# Interface changes in a minibinder against a PemK/MazF family toxin

The starting design was an 88-residue minibinder that set three helices and an acidic loop against its target, a bacterial PemK/MazF family toxin from a type II toxin-antitoxin system. All structures and outcomes here were computed, and none was tested experimentally.

Target: MAVKANPQPGDVILVEFPFSDVEGSKQRPAVVVSASSYPDCENEVIVLMITSQIQRAVCETDCQLWDWREAGLTTPSAVRCRPATIRMERVKSILGRLSEPDWQAVRECLRRAFGI

Starting design: SFVEDNLNLIAKAGGRTLLESFFNIFYGDDDDDGDDYLEQRRVKEELKEIMSEEEYDELAQALAELAQEDPDEARRLFNAAMRRAANQ

The predicted pose of the binder on its target:
């Protein structure tokens, strides 16, 4: 297991992905949106992916991050509301967590995306 | 402009390879190459040999805003800097 404790909602983590056309892998940032107990059942976490290519995050449900530095990111970034279920063994590290204002903005984007 | 001046600085001090790596943070190909966090951290650490962390953060913010507001202009500025790096 790459991390010691379950990630909390609002945590910014690195998730391992294989390269699509060569050997190796990369680590992509994501924000945890599942409850802290969610991995207890199936050893999975639900995340939204984070991208530095902000020009691609144009949907009403996408969310630019204001406090990207505080979250442990190295460049301005946005959360794309494209939920994914990720096995915990692919969670490589916790970089930090979203600031409270950014976390509230992400929660609002999720609400809109799910129609709740 | 601020963005243009700093892209030219990177081209001069770091050459084509570093400039291209920096460009890919904002304009990766269709396979999301710009979302490789460890590569982005490596690029930031290399740029910190040329500028301060605060200067990097300002440049990255300005470029991200330009790429969002006028992606064709951002790409044009990168392409011009790449030509200068090739010409010395």
């Amino acid at each position: 297991m790459a991390v010691k404790a379950n990630p909390q909602p609002g945590d910014v983590i690195l998730v391992e992905f294989p390269f699509s056309d060569v050997e190796g892998s990369k680590q992509r940032p994501a924000v945890v949106v599942s409850a802290s107990s969610y991995p207890d059942c199936e050893n999975e976490v639900i995340v939204l992916m984070i991208t530095s290519q902000i020009q691609r995050a144009v949907c009403e449900t996408d969310c630019q991050l204001w406090d990207w530095r505080e979250a442990g990111l190295t460049t301005p970034s946005a959360v794309r509301c494209r939920p994914a279920t990720i096995r915990m063994e692919r969670v490589k590290s916790i970089l930090g967590r979203l600031s409270e204002p950014d976390w509230q903005a992400v929660r609002e984007c999720l609400r809109r995306a799910f129609g709740i | 402009s601020f963005v243009e001046d700093n892209l030219n600085l990177i081209a001069k001090a770091g050459g084509r390879t570093l400039l291209e790596s920096f460009f890919n943070i904002f304009y990766g190909d269709d396979d999301d190459d710009g979302d490789d966090y460890l590569e982005q951290r490596r690029v930031k650490e290399e740029l910190k040999e040329i500028m301060s962390e605060e200067e990097y953060d300002e440049l990255a913010q300005a470029l991200a805003e330009l790429a969002q507001e006028d992606p064709d202009e951002a790409r044009r500025l990168f392409n011009a800097a790449m030509r200068r790096a090739a010409n010395q």

Helix 2 met target S52 and Q55, and the loop ran past target K26 and R28. On helix 3, Y37 lay against target L14, T74 and L95, while helix 4 covered target I54, W68, R69 and P76.

Each mutant was compared with the parent, the best design so far, and its changes were kept only if it did better. Residues belong to the binder unless marked as the target's.

## D35T + Q68S

With D35T + Q68S swapped in, predicted binding ended up about the same. Loop residue 35 lost its hydrogen bonds to target T51 and S52, and residue 68 on helix 4 lost its bond to target Q64. These bonds may have offered little over bonding to water.

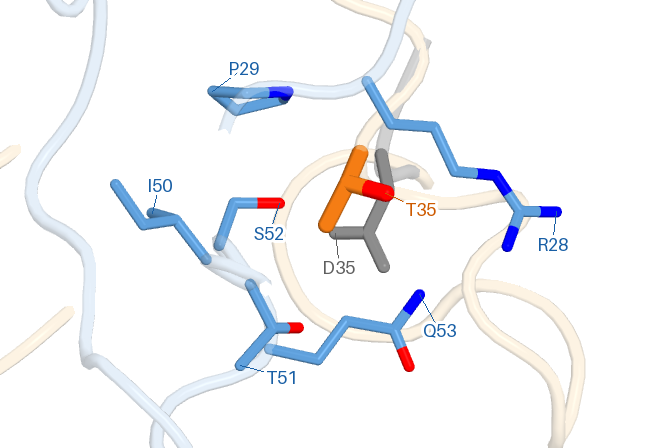
D35T near target R28, T51 and S52, with the old side chain gray, the new one orange and target residues blue. Here and below, any dashes link polar atoms that lie close in one sampled model; the text follows the consensus of the predictions, so the two can differ.

## Y37M + K44H

Y37M + K44H against the parent gave the parent the predicted advantage. Methionine kept the backbone pairing with target Q27, but shifted from target T74 and L95 toward target P29 and L73 and lost tyrosine's bond to target G72. H44, also on helix 3, only grazed target T74, so looser packing there may have contributed.

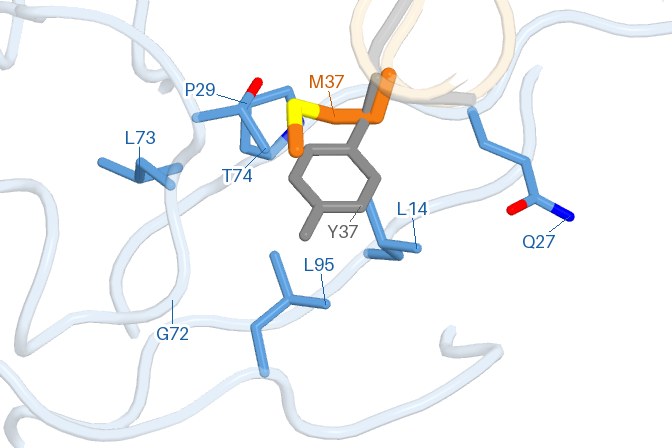
Y37M among target L14, P29, L73 and L95.

## Y27F + Q68L

Versus the parent, Y27F + Q68L was predicted to be the stronger binder, and it became the new parent. F27 on helix 2 settled against target Q55, which tyrosine had only brushed. L68 traded a hydrogen bond for packing against target Q64 while still meeting target I54. Either nonpolar replacement could have helped.

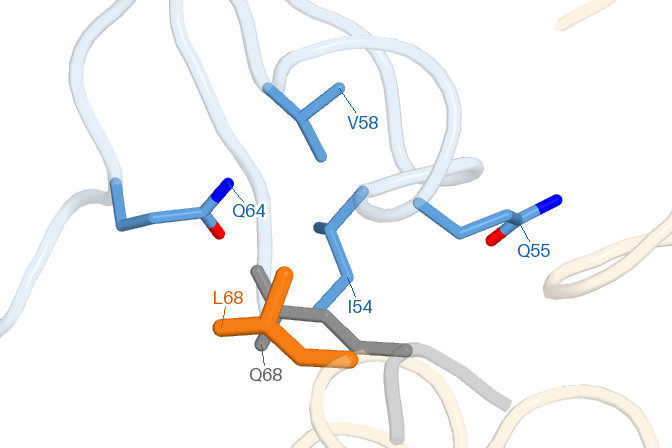
Q68L beside target I54, Q55 and Q64.

## D36W + Y37L

Swapping in D36W + Y37L left a weaker predicted binder. The bulky W36 left target K26 for target P29 and I50 through S52, and neighboring D35 lost its bond to target T51. L37 lost contact with target L14 and the backbone pairing with target Q27, suggesting that this segment had been unseated.

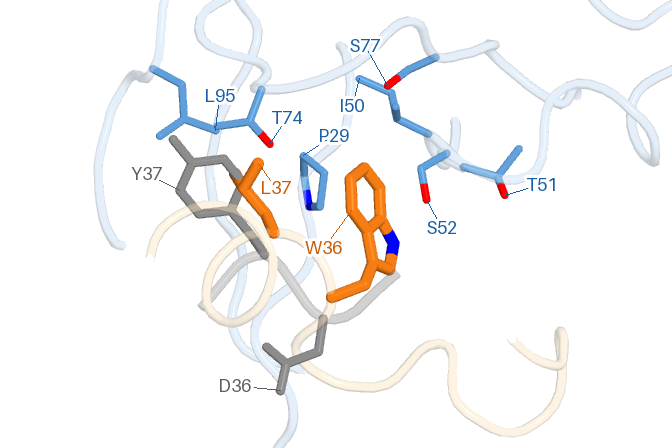
D36W and Y37L near target P29, I50, T51 and L95.

## D35I + K48Q

In predicted binding, D35I + K48Q tied with the parent. Isoleucine gave up a salt bridge to target R28 and hydrogen bonds to target T51 and S52. A new backbone bond from G34 to target K26 may have compensated. Residue 48 on helix 3 made no lasting contact in either form.

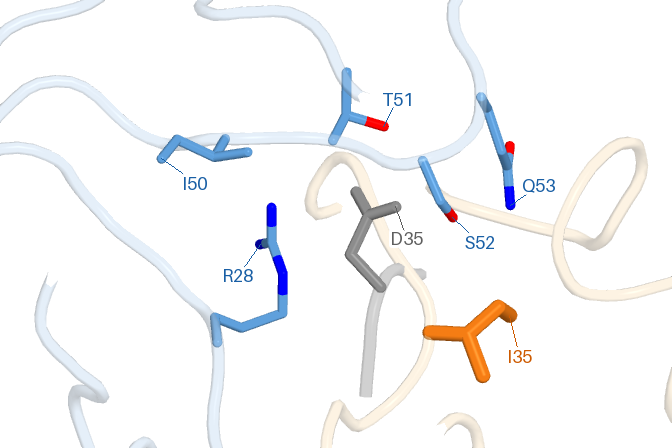
D35I beside target R28, T51 and S52.

## D33E + Y56T

Compared with the parent, D33E + Y56T was expected to bind about equally well. Loop residue 33 kept its charge and still only skimmed target K26. On helix 4, the short T56 no longer reached the backbone of target T74, but K44 gained a hydrogen bond there, perhaps replacing tyrosine's.

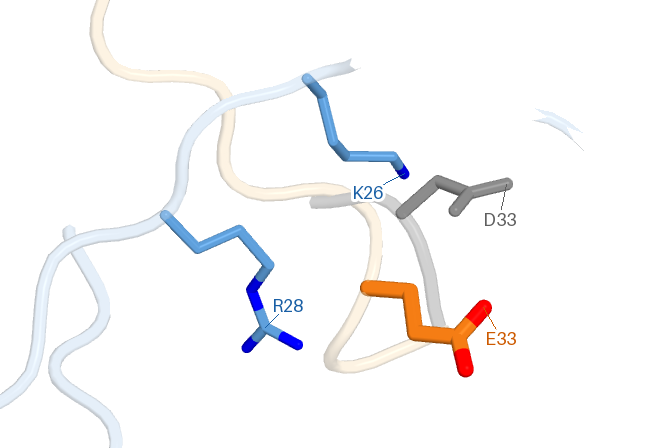
D33E near target K26 and R28.

## Y37F + E65D

Introducing Y37F + E65D produced a stronger predicted binder, which became the parent. Lacking the hydroxyl, F37 lost the bond to target G72 but added packing against target P29 and L73. Phenylalanine plausibly suited this largely nonpolar patch. Residue 65 on helix 4 stayed off the interface, although an indirect contribution could not be excluded.

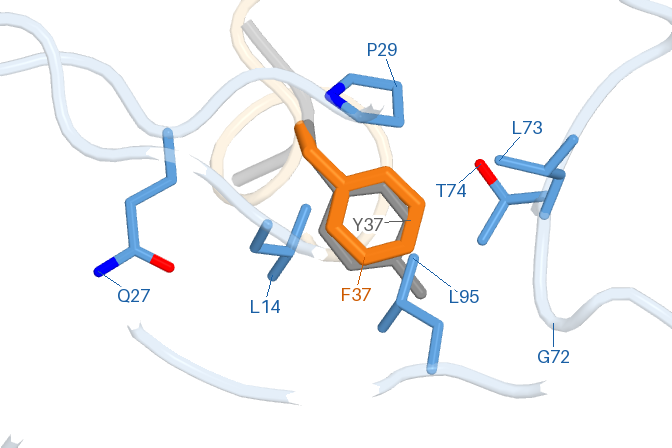
Y37F among target L14, P29, G72, L73 and L95.

## F27H + Y56L

Between F27H + Y56L and the parent, the predicted advantage went heavily to the parent. Residue 27 touched the target only lightly before and after. L56 could not make tyrosine's bond to target T74, and K44 also lost its packing there. New backbone bonds to target Q53 suggested that helix 2 had shifted.

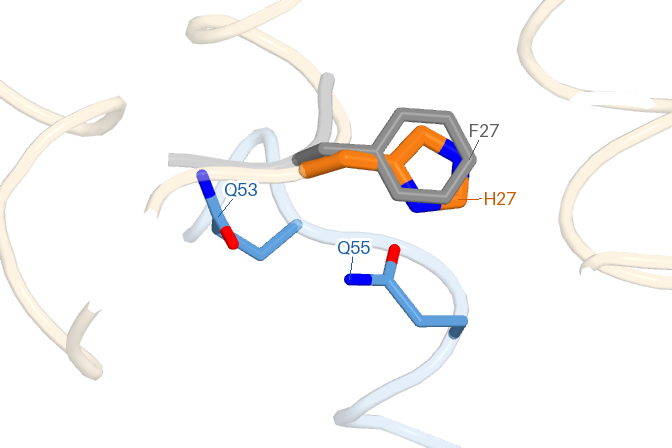
F27H beside target Q53 and Q55.

## I25E + D36E

Versus the parent, I25E + D36E was predicted to be the weaker binder. E25 on helix 2 kept its backbone bond to target S52 but lost isoleucine's packing against target T75, possibly a poor place for a charge. E36 stayed on target K26 and added a bond to target Q27, while F37 and K44 lost some packing.

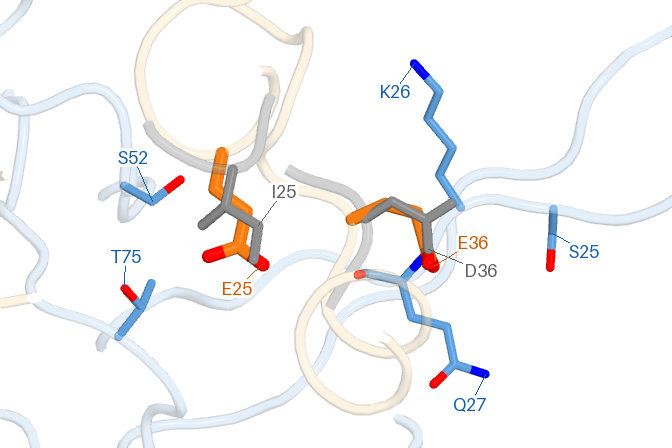
I25E and D36E with target K26, Q27, S52 and T75.

## F26Y + L38E

With F26Y + L38E in place, modelled binding stayed much like the parent's. Residue 26 on helix 2 bonded to target Q55 through its backbone, which tyrosine preserved. E38 on helix 3 largely withdrew from target Q27, suggesting that leucine's packing there was dispensable.

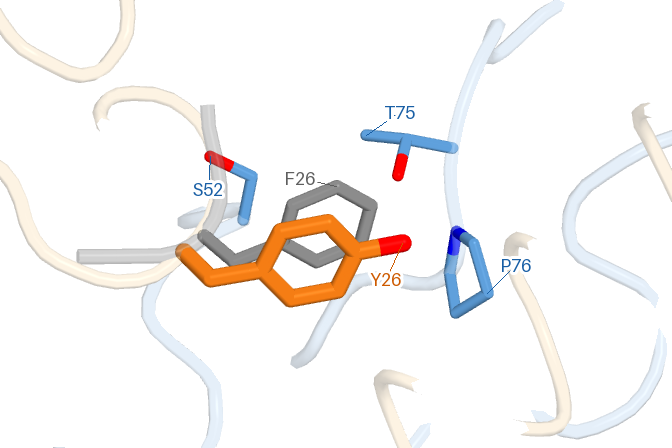
F26Y near target S52, T75 and P76.

## F37T + L68F

F37T + L68F against the parent gave the parent a large predicted advantage. The small T37 kept the backbone pairing with target Q27 but lost target P29, L73, T74 and L95. F68 still lay against target I54, so the uncovered patch around residue 37 was the likelier cause.

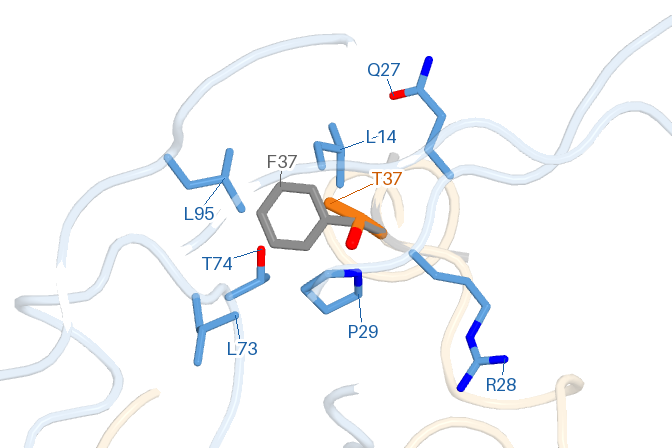
F37T among target L14, P29, L73, T74 and L95.

## D57E + A64E

Relative to the parent, D57E + A64E was predicted to bind far more weakly. On the parent's helix 4, D57 formed a salt bridge with target R69, and A64 rested against target P76. The mutant could not be placed reliably, so crowding by the longer glutamates remained a conjecture.

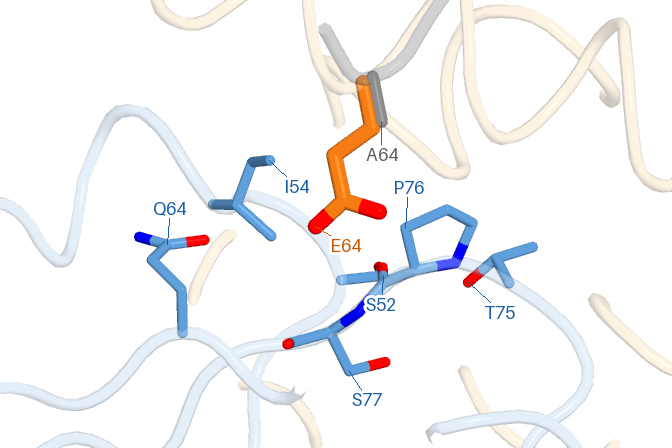
A64E laid onto the parent's pose, near target I54, Q64 and P76.

## G34D + A64G

Swapping in G34D + A64G yielded a stronger predicted binder, which became the parent. In the loop, D34 packed against target R28 and formed a salt bridge that glycine could not offer. G64 loosened contact with target P76. The charge pair was the more evident explanation, though neither change was tested alone.

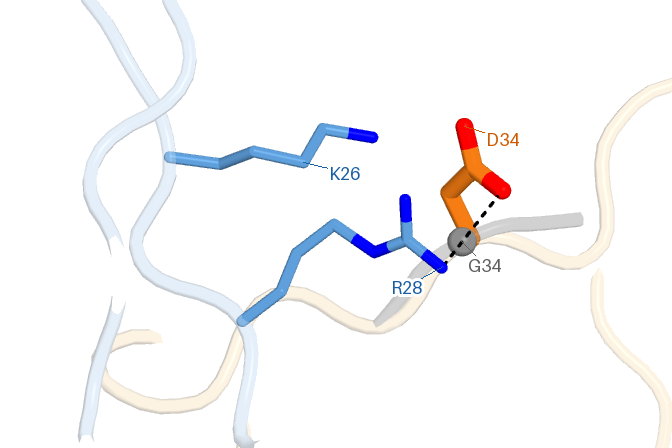
G34D beside target K26 and R28.

## I25T + Y56W

Set against I25T + Y56W, the parent held a wide lead in predicted binding. T25 retained isoleucine's contacts, and W56 kept the bond to target T74. W56 also packed against that threonine while F37 lost it, but the contacts did not explain so large a drop.

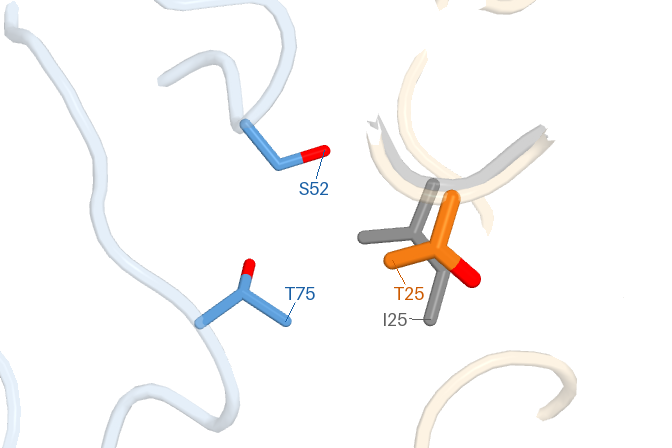
I25T beside target S52 and T75.

## N24T + D36Y

Versus the parent, N24T + D36Y was expected to be a far weaker binder. Residue 24 on helix 2 lost only a glancing contact with target Q53. Y36 left target K26 for target P29 and I50, and D35 lost a bond to target S52. As with tryptophan, a large ring may have distorted the loop.

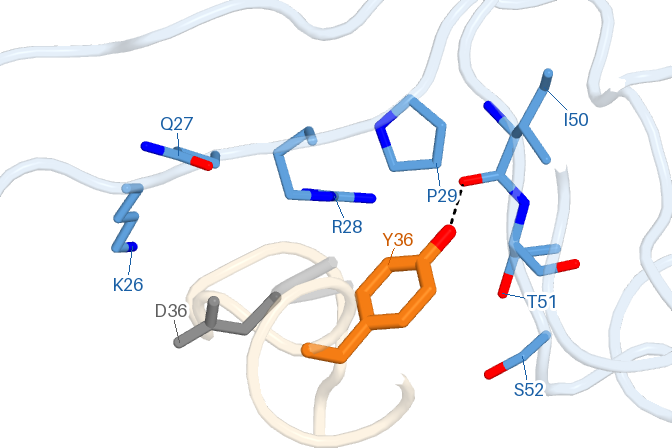
D36Y near target K26, P29 and I50.

## D35A + F37Y

With D35A + F37Y swapped in, predicted binding ended up level with the parent's. A35 lost its hold on target T51 and S52, while D32 gained a salt bridge to target R56. Y37 regained the bond to target G72 and lost target L73. Any preference for phenylalanine therefore seemed to depend on the accompanying changes.

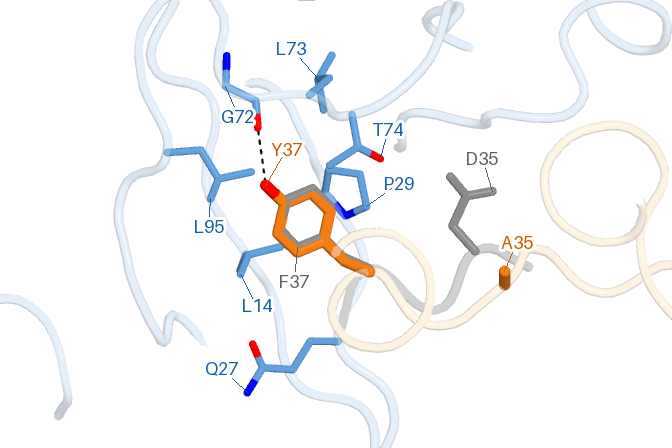
F37Y and D35A, shown with target L14, G72, L73 and L95.

## D29T + D35Y

D29T + D35Y against the parent was a predicted tie. Y35 replaced hydrogen bonds with broader packing that reached target R28, P29 and I50. Elsewhere in the loop, T29 made a backbone bond and D30 a salt bridge to target R56. The loop apparently exchanged one set of contacts for a comparable one.

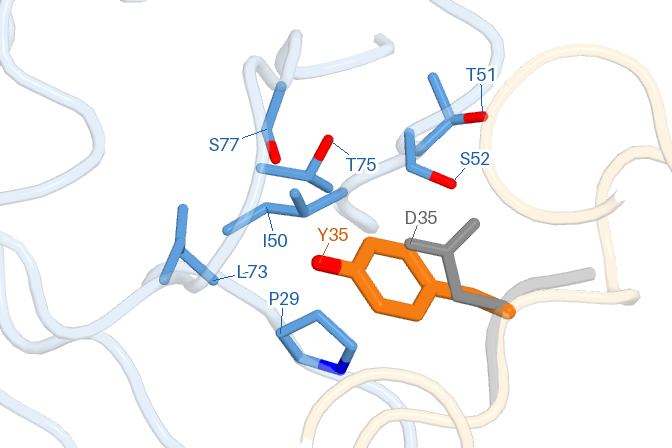
D35Y near target P29, I50, T51 and S52.

## F37S + K44L

Compared with the parent, F37S + K44L was predicted to bind far more weakly. S37 kept the backbone pairing with target Q27 but lost target L14, L73, T74 and L95. L44 still met target T74, which again pointed to the missing ring.

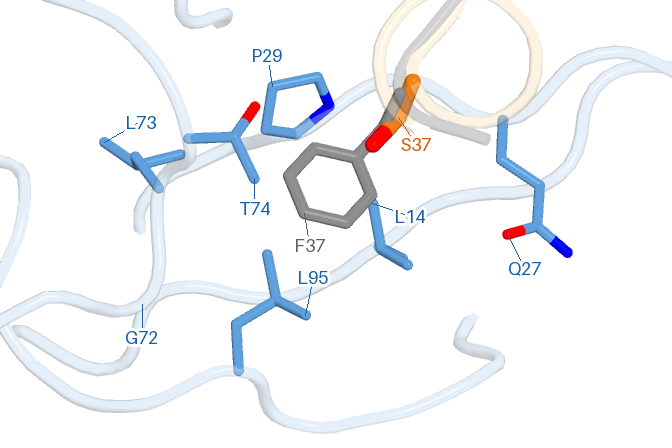
F37S among target L14, Q27, L73, T74 and L95.

## The final design and what the target wants

The best design carried Y27F + G34D + Y37F + A64G + E65D + Q68L. It had a confidently modelled interface and was predicted to bind far better than the start.

Final design: SFVEDNLNLIAKAGGRTLLESFFNIFFGDDDDDDDDFLEQRRVKEELKEIMSEEEYDELAQALGDLALEDPDEARRLFNAAMRRAANQ

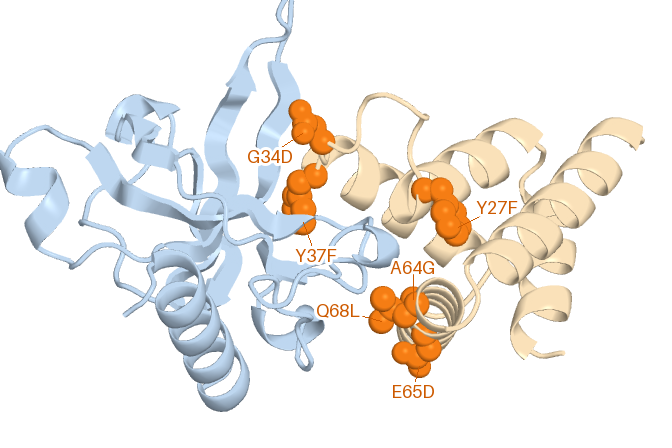
The final complex, with the target pale blue, the binder pale orange and side chains that differ from the start as orange spheres.

Because changes came in pairs, preferences at single positions were inferred. The predictions most consistently favored an aromatic ring at binder position 37, covering target L14, T74 and L95. Every mutant with methionine, leucine, threonine or serine there fared worse. They also favored an acidic loop, with D34 facing target R28 and D36 beside target K26, and nonpolar packing by I25, F27 and L68 against target T75, Q55 and I54, respectively.

The predictions argued against large rings at 36, polar replacements at 25, and glutamates together at 57 and 64, where aspartate and a small residue were preferred. Tyrosine was the safest choice at 56, although threonine was tolerated. Position 35, despite its hydrogen bonds, accepted side chains from alanine to tyrosine with little change in predicted binding.